Reading a Nanobody Interface on a Bacterial PH Domain Protein

The surface this nanobody covers is made of a short helical stretch, a neighbouring strand and the loops around them, with hydrophobic side chains lying among charged and polar ones. It belongs to a PH domain-containing protein from Rhodobacterales, and the sequence shown may be just one domain of that protein. Every structure here is computed, and every verdict on binding comes from assessing those models rather than from measurement.

Target sequence: MTWDGKKIVGLRDQTVGENAALYEFLLLPEEQVVREFKSVRDCLICTDRRVISIDVQGLRGKKKEFVSIAYASVTAFSVETAGTFDLDSELKIWLSGMGLVQFEFLKGADVMPLISLLSKATIGAK

Starting nanobody sequence: QVQLVESGGGLVQAGDSLRLSCAASGRTYAIQYMAWFRQAPGKEREFVAAIRWFDGTTYYADSVRGRFTISKDNAKNTVNLRMNSLKSEDTAIYYCAASNGTNKNKVREEDVYKYWGQGTQVTVSS

Predicted complex (target, then binder):
């Protein structure tokens, strides 16, 4: 798998659990979902431990790719907005051994909990 | 589905303390808020306290602030309500509630809570 330079766009908020059938089997005991985002083909699940990216592929969406990105693997991140966090946001994440991954959220998406989780993880806080 | 079961209610004297517990089971990984509401005979059900599961942020009705403490146990998926300095006006059925919604401005509103327990009676005698 090659994730360096990958950009996932068009993410918008979902009610947590809306897409549970796609990801619940991946969750560990006591793992808590914090935010859920969706675009046309991608589902992004932010838990208290990691981000899970789900790419629905193939005819009728029968093929799925699941990528688990532990917050502990993040070496750096940046957020770029057009002035405030309630506008379109671009999140860049640098991962040890995996390179750069980018997520673009539609206006109104609440990305602050994800930013908080990334901040905590990149400084080594628990 | 989420199932909620309250325990710890009973008869106490004014000035006493009491601890209520609420155990959640089912799809608990999606819970964003857990809350306590109460209903005295002949009155509308009213908000008591809530906790945001992700970070432990707490919310209280003005009538209980400083006397009641809401807390959570992540390992057991339980929320607790420690009630100190109880008064006769605290007499009510106490209900546990849970929500998958993320809007912090609506945590006190009954309508955002989809899952409810059957209630536990608290009676405070003079």
């Amino acid at each position: 798998m090659t994730w360096d330079g990958k950009k996932i766009v068009g993410l918008r908020d979902q009610t947590v659990g809306e897409n549970a059938a796609l990801y619940e089997f991946l969750l560990l005991p006591e793992e808590q979902v914090v935010r859920e985002f969706k675009s046309v083909r991608d589902c992004l699940i932010c838990t208290d431990r990691r981000v899970i990216s789900i790419d629905v592929q193939g005819l009728r969406g029968k093929k799925k790719e699941f990528v688990s990105i532990a917050y502990a693997s993040v070496t750096a991140f940046s957020v770029e907005t057009a002035g405030t966090f309630d506008l379109d946001s671009e999140l860049k994440i640098w991962l040890s051994g995996m390179g750069l991954v980018q997520f673009e959220f539609l206006k109104g998406a609440d990305v602050m909990p994800l930013i908080s989780l990334l901040s905590k993880a990149t400084i080594g806080a628990k | 589905q989420v199932q909620l079961v309250e325990s710890g209610g009973g008869l106490v004297q004014a000035g006493d303390s009491l601890r209520l517990s609420c155990a959640a089971s089912g799809r608990t990984y999606a819970i964003q808020y857990m809350a306590w509401f109460r209903q005295a005979p002949g009155k509308e059900r009213e908000f008591v306290a809530a906790i945001r599961w992700f970070d432990g942020t707490t919310y209280y009705a003005d009538s209980v602030r400083g006397r009641f403490t809401i807390s959570k146990d992540n390992a057991k998926n339980t929320v607790n309500l420690r009630m100190n300095s109880l008064k006769s006006e605290d007499t009510a059925i106490y209900y546990c509630a849970a929500s998958n919604g993320t809007n912090k401005n609506k945590v006190r509103e009954e309508d955002v809570y989809k899952y409810w327990g059957q209630g536990t009676q608290v009676t405070v005698s003079s």

Residues are numbered sequentially along each chain, without an antibody numbering scheme, and both chains happen to have a Gln32. Each variant is built on, and compared with, the best design so far, called the template. All substitutions are in the binder.

Q: What happens with Y29G, in the binder's CDR1 loop?

A: The modelled interface deteriorates sharply. In the template, binder Tyr29 lies against target Ala20, Tyr23, Glu24 and Leu27 and hydrogen-bonds to Glu24, while its backbone bonds to target Gln32 and Val33. With glycine, the nanobody cannot be placed with confidence. Removing the side chain and loosening the backbone probably costs the loop an anchor.

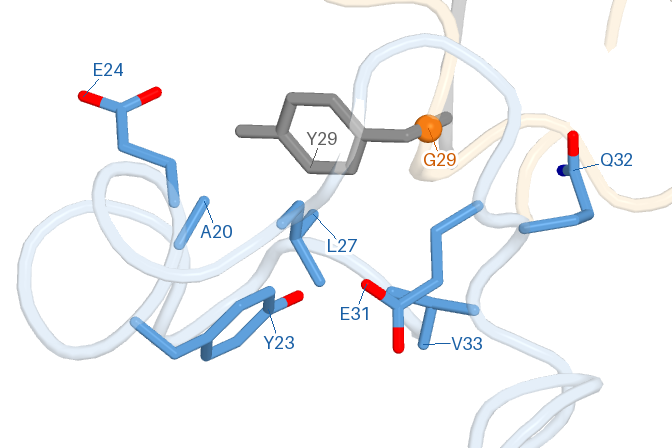
Y29G is shown near target Ala20, Tyr23, Glu24 and Leu27, with the old side chain gray, the new residue orange and the target's residues blue. In every panel, a dashed line is a polar contact in that particular model; the description keeps to bonds found in a majority of the models.

Q: How does Y29L fare at the same position?

A: It ranks far worse, again without a reliable binding arrangement. Leucine supplies hydrophobic bulk, but it is branched and its side chain cannot hydrogen-bond as tyrosine does to target Glu24. A greasy side chain alone seems insufficient here.

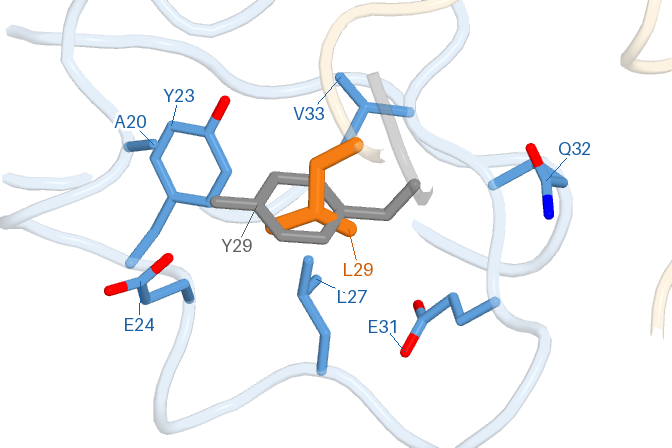
Y29L is shown with target Ala20, Tyr23, Glu24, Leu27 and Val33.

Q: What about A30V/F54Y, which alters CDR1 and CDR2 together?

A: This variant is predicted to bind better and becomes the template. Binder Val30 rests against target Val16, as alanine did, and binder Tyr54 meets target Val34, as phenylalanine did. Nearby, binder Arg27 trades its salt bridge with target Glu24 for a hydrogen bond to the backbone of target Gly17, and binder Thr28 and Tyr29 lose their backbone bonds to target Gln32. Slightly larger side chains may cover the two target valines more fully, but this comparison cannot divide the credit.

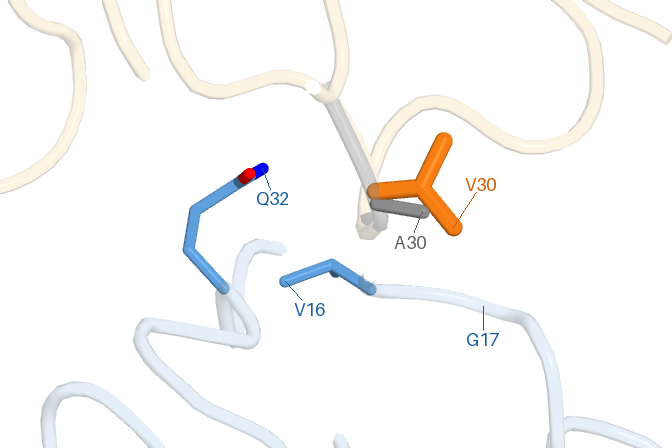
A30V is shown beside target Val16, Gly17 and Gln32.

Q: What does V112F do in CDR3?

A: The ranking is essentially unchanged, so the template keeps Val112. Neither valine nor phenylalanine makes lasting contact with the target, so the added ring presumably has nothing there to grip.

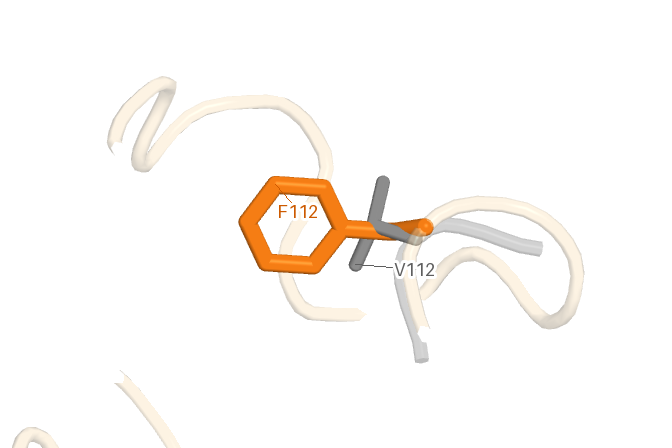
V112F is shown with no target residue near enough to be drawn.

Q: Back in CDR1, what follows from I31T?

A: The variant is predicted to bind more weakly. Both isoleucine and threonine only graze target Gln32, so direct contacts explain little. Binder Arg27 switches back from the backbone of target Gly17 to the salt bridge with target Glu24, which suggests that Ile31 influences how the loop sits.

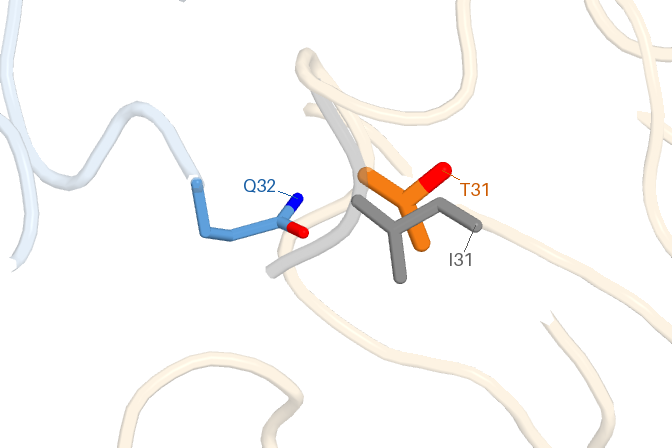
I31T is shown next to target Gln32.

Q: What is the effect of T102G, in CDR3?

A: The modelled interface deteriorates. Binder Thr102 leans against target Arg35, and glycine keeps no consistent contact. Arginine offers a stretch of hydrocarbon as well as a charge, and losing the side chain that lies beside it is a plausible cost.

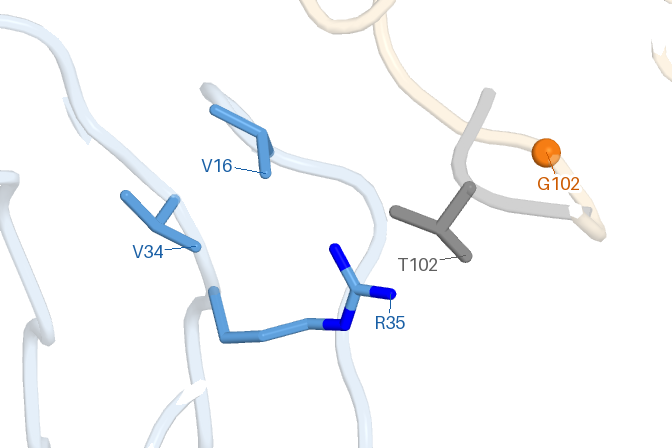
T102G is shown with target Val16, Val34 and Arg35.

Q: How does the CDR1 pair R27Y/T28Y compare?

A: It ranks worse than the template. Binder Tyr27 settles against target Ala20 but lacks arginine's hydrogen bond to the backbone of target Gly17. Binder Tyr28, like the threonine before it, only brushes target Gln32. The rings may offer too little to repay the lost bond and positive charge, though neither substitution is tested alone.

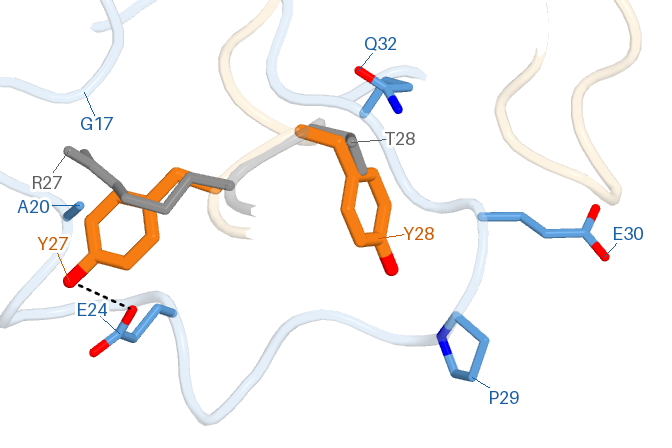
R27Y/T28Y is shown among target Gly17, Ala20, Glu24 and Gln32.

Q: What comes of Y54W, in CDR2?

A: Predicted binding stays about level, and Tyr54 remains. Tryptophan keeps the contact with target Val34 and also reaches target Pro113. The site evidently has room for a larger ring, but touching another residue brings no clear benefit.

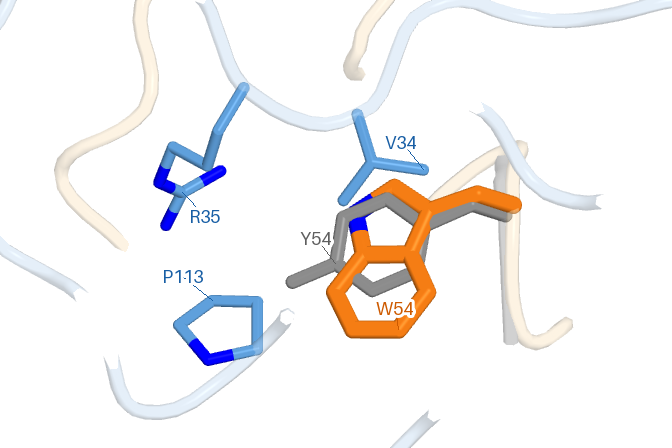
W54 is absent from the template: see below.

Q: And W53M, one position earlier?

A: The modelled interface improves, and Met53 is carried forward. Binder Trp53 lay against target Gln32, whereas methionine hardly reaches it. Meanwhile, binder Tyr29 gains packing with target Val33. A slimmer, more flexible side chain may let CDR1 settle against the target's strand, which would make the benefit indirect.

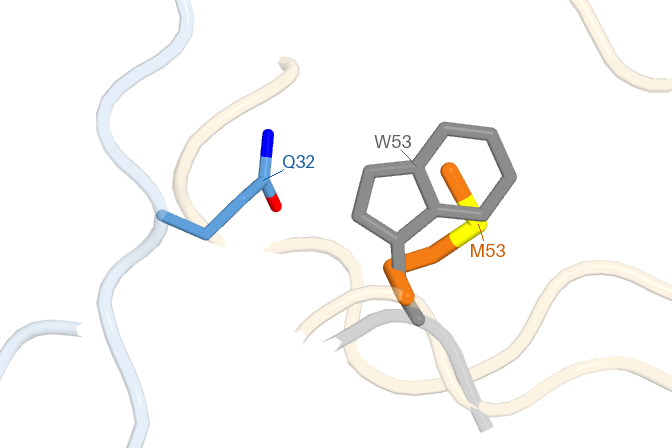
W53M is shown beside target Gln32.

Q: What if Y54F restores the starting residue on this template?

A: The variant is predicted to bind worse. Both rings contact target Val34, and no hydrogen bond from the tyrosine hydroxyl is evident, so the contacts do not explain the difference. Tyrosine and tryptophan both exceed phenylalanine in size and carry a polar group, either of which might matter. This reversal supports a contribution from Tyr54 in the earlier pair.

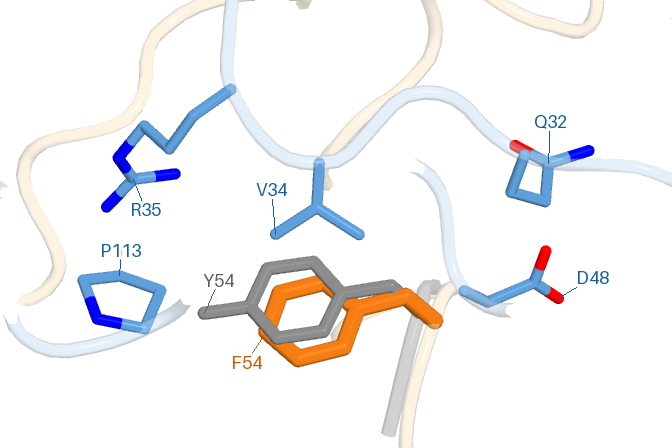
Y54F is shown with target Val34, Arg35, Asp48 and Pro113.

Q: Returning to CDR3, how does T102I do?

A: It ranks worse. Isoleucine still lies against target Arg35, and the model even adds a backbone hydrogen bond from binder Ile31 to target Gln32 and contact between binder Gln32 and target Val16. Those gains cannot account for the decline. Since glycine also falls short, threonine's modest size and hydroxyl may be what suits this charged neighbour.

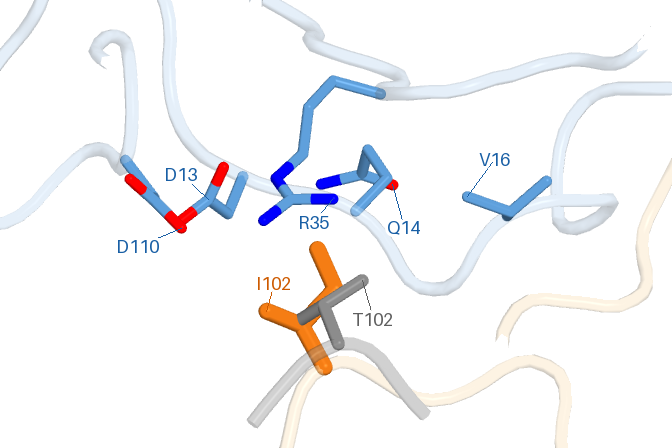
T102I is shown near target Asp13, Val16, Arg35 and Asp110.

Q: What happens when Q32N/Y54L changes CDR1 and CDR2 at once?

A: Predicted binding is much weaker. Binder Gln32 hydrogen-bonds to target Arg35 and the backbone of target Val33, whereas the shorter asparagine bonds to target Gln32 instead. Binder Leu54 touches target Val34 and Asp48, and binder Tyr29 loses its packing with target Val33. New contacts appear, including binder Arg27 against target Ala20 and backbone bonds from binder Ile31 and Thr102, without rescuing the variant. The shortened reach, the missing ring or both could be responsible.

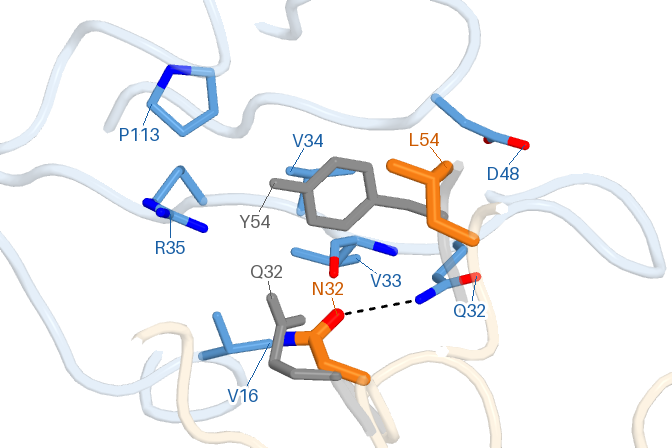
Q32N/Y54L is shown with target Gln32, Val33, Val34, Arg35 and Asp48.

Q: Where does V30H, in CDR1, leave the design?

A: The modelled interface deteriorates. Histidine touches target Val16 and Gly17 just as valine does, so the partners alone give no explanation. A compact hydrophobic group probably matches this spot better than a larger polar ring.

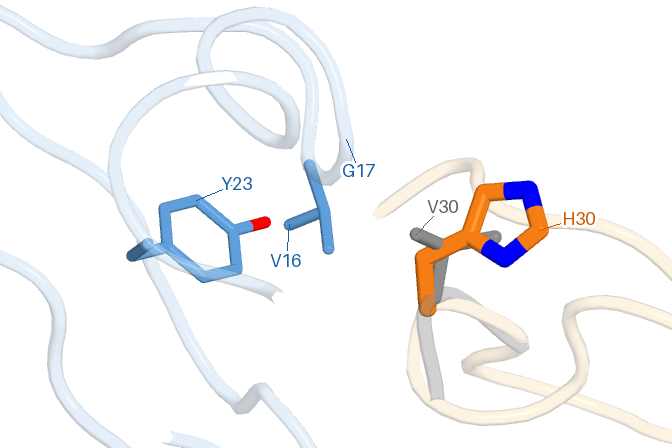
V30H is shown against target Val16, Gly17 and Tyr23.

Q: What does Y29Q do next door?

A: It is predicted to bind more tightly and becomes the template. Glutamine gives up tyrosine's contacts with target Ala20, Tyr23 and Glu24 and its packing with target Val33, but keeps the contact with Leu27 and the backbone-to-backbone bond with Val33. It adds hydrogen bonds to the backbones of target Leu28 and Glu31. Around it, binder Arg27, Val30 and Gln32 gain contact with target Ala20, Val33 and Val16, respectively. Tyrosine and glutamine can both hydrogen-bond through their side chains, unlike glycine and leucine, so a polar tip with enough reach appears to be what this position needs.

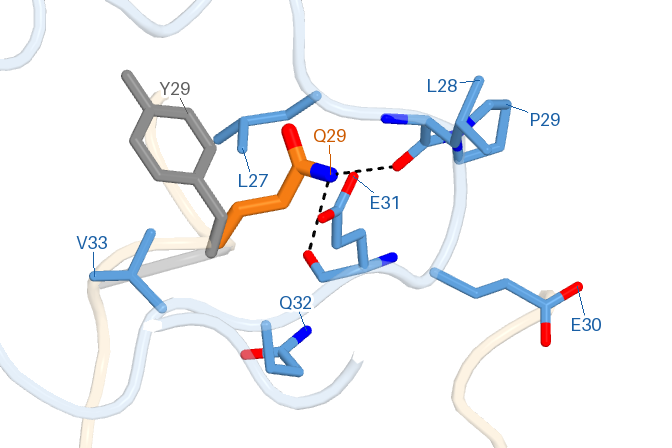
Y29Q is shown with target Leu27, Leu28, Glu31 and Val33.

Q: How does V30P/Y54S, in CDR1 and CDR2, turn out?

A: It ranks far worse, and the prediction yields no trustworthy placement. In the template, binder Val30 nestles among target Val16, Gly17, Tyr23 and Val33, while binder Tyr54 covers target Val34. Proline could distort CDR1, and serine removes the ring, but their effects cannot be separated.

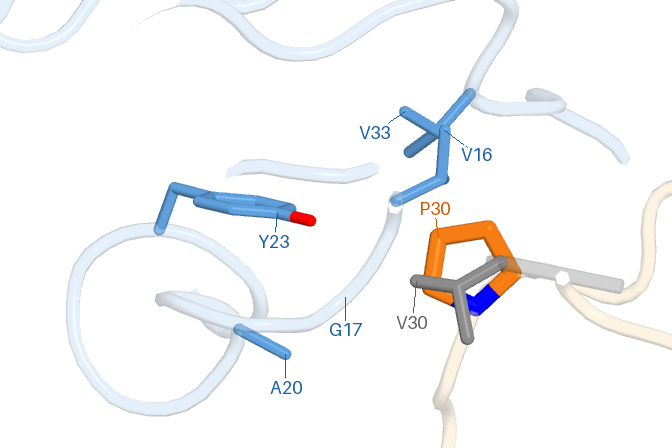
V30P is shown laid onto the earlier design's pose, near target Val16, Gly17, Tyr23 and Val33.

The best design overall carries Y29Q/A30V/W53M/F54Y. It ranks far better than the start, and its interface is predicted with confidence.

Final nanobody sequence: QVQLVESGGGLVQAGDSLRLSCAASGRTQVIQYMAWFRQAPGKEREFVAAIRMYDGTTYYADSVRGRFTISKDNAKNTVNLRMNSLKSEDTAIYYCAASNGTNKNKVREEDVYKYWGQGTQVTVSS

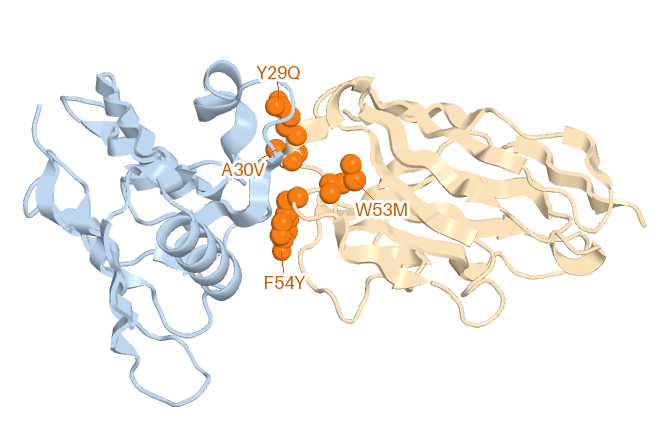
The whole final complex is shown with the target pale blue, the binder pale orange and the side chains that differ from the start as orange spheres.

For this target, the predictions favor an interface centred on CDR1. Binder position 29 does best with glutamine, bonding to the backbones of target Leu28 and Glu31, and position 30 with a compact hydrophobic valine beside target Val16. Binder Gln32 reaches target Val33 and Arg35, Arg27 pairs with target Glu24, and Ile31 is preferred to threonine. In CDR2, the models favor methionine over tryptophan at 53, and tyrosine or tryptophan at 54 against target Val34. In CDR3, small, polar Thr102 suits target Arg35. Binder Asn100 also bonds to the backbone of target Val16, and framework Asn74 touches target Glu30, though neither is varied.

The predictions argue against glycine or leucine at binder position 29, histidine at 30, phenylalanine at 54, and glycine or isoleucine at 102. They also disfavor R27Y/T28Y, Q32N/Y54L and V30P/Y54S as pairs, and they offer no clear reward for added bulk at 112, away from the target.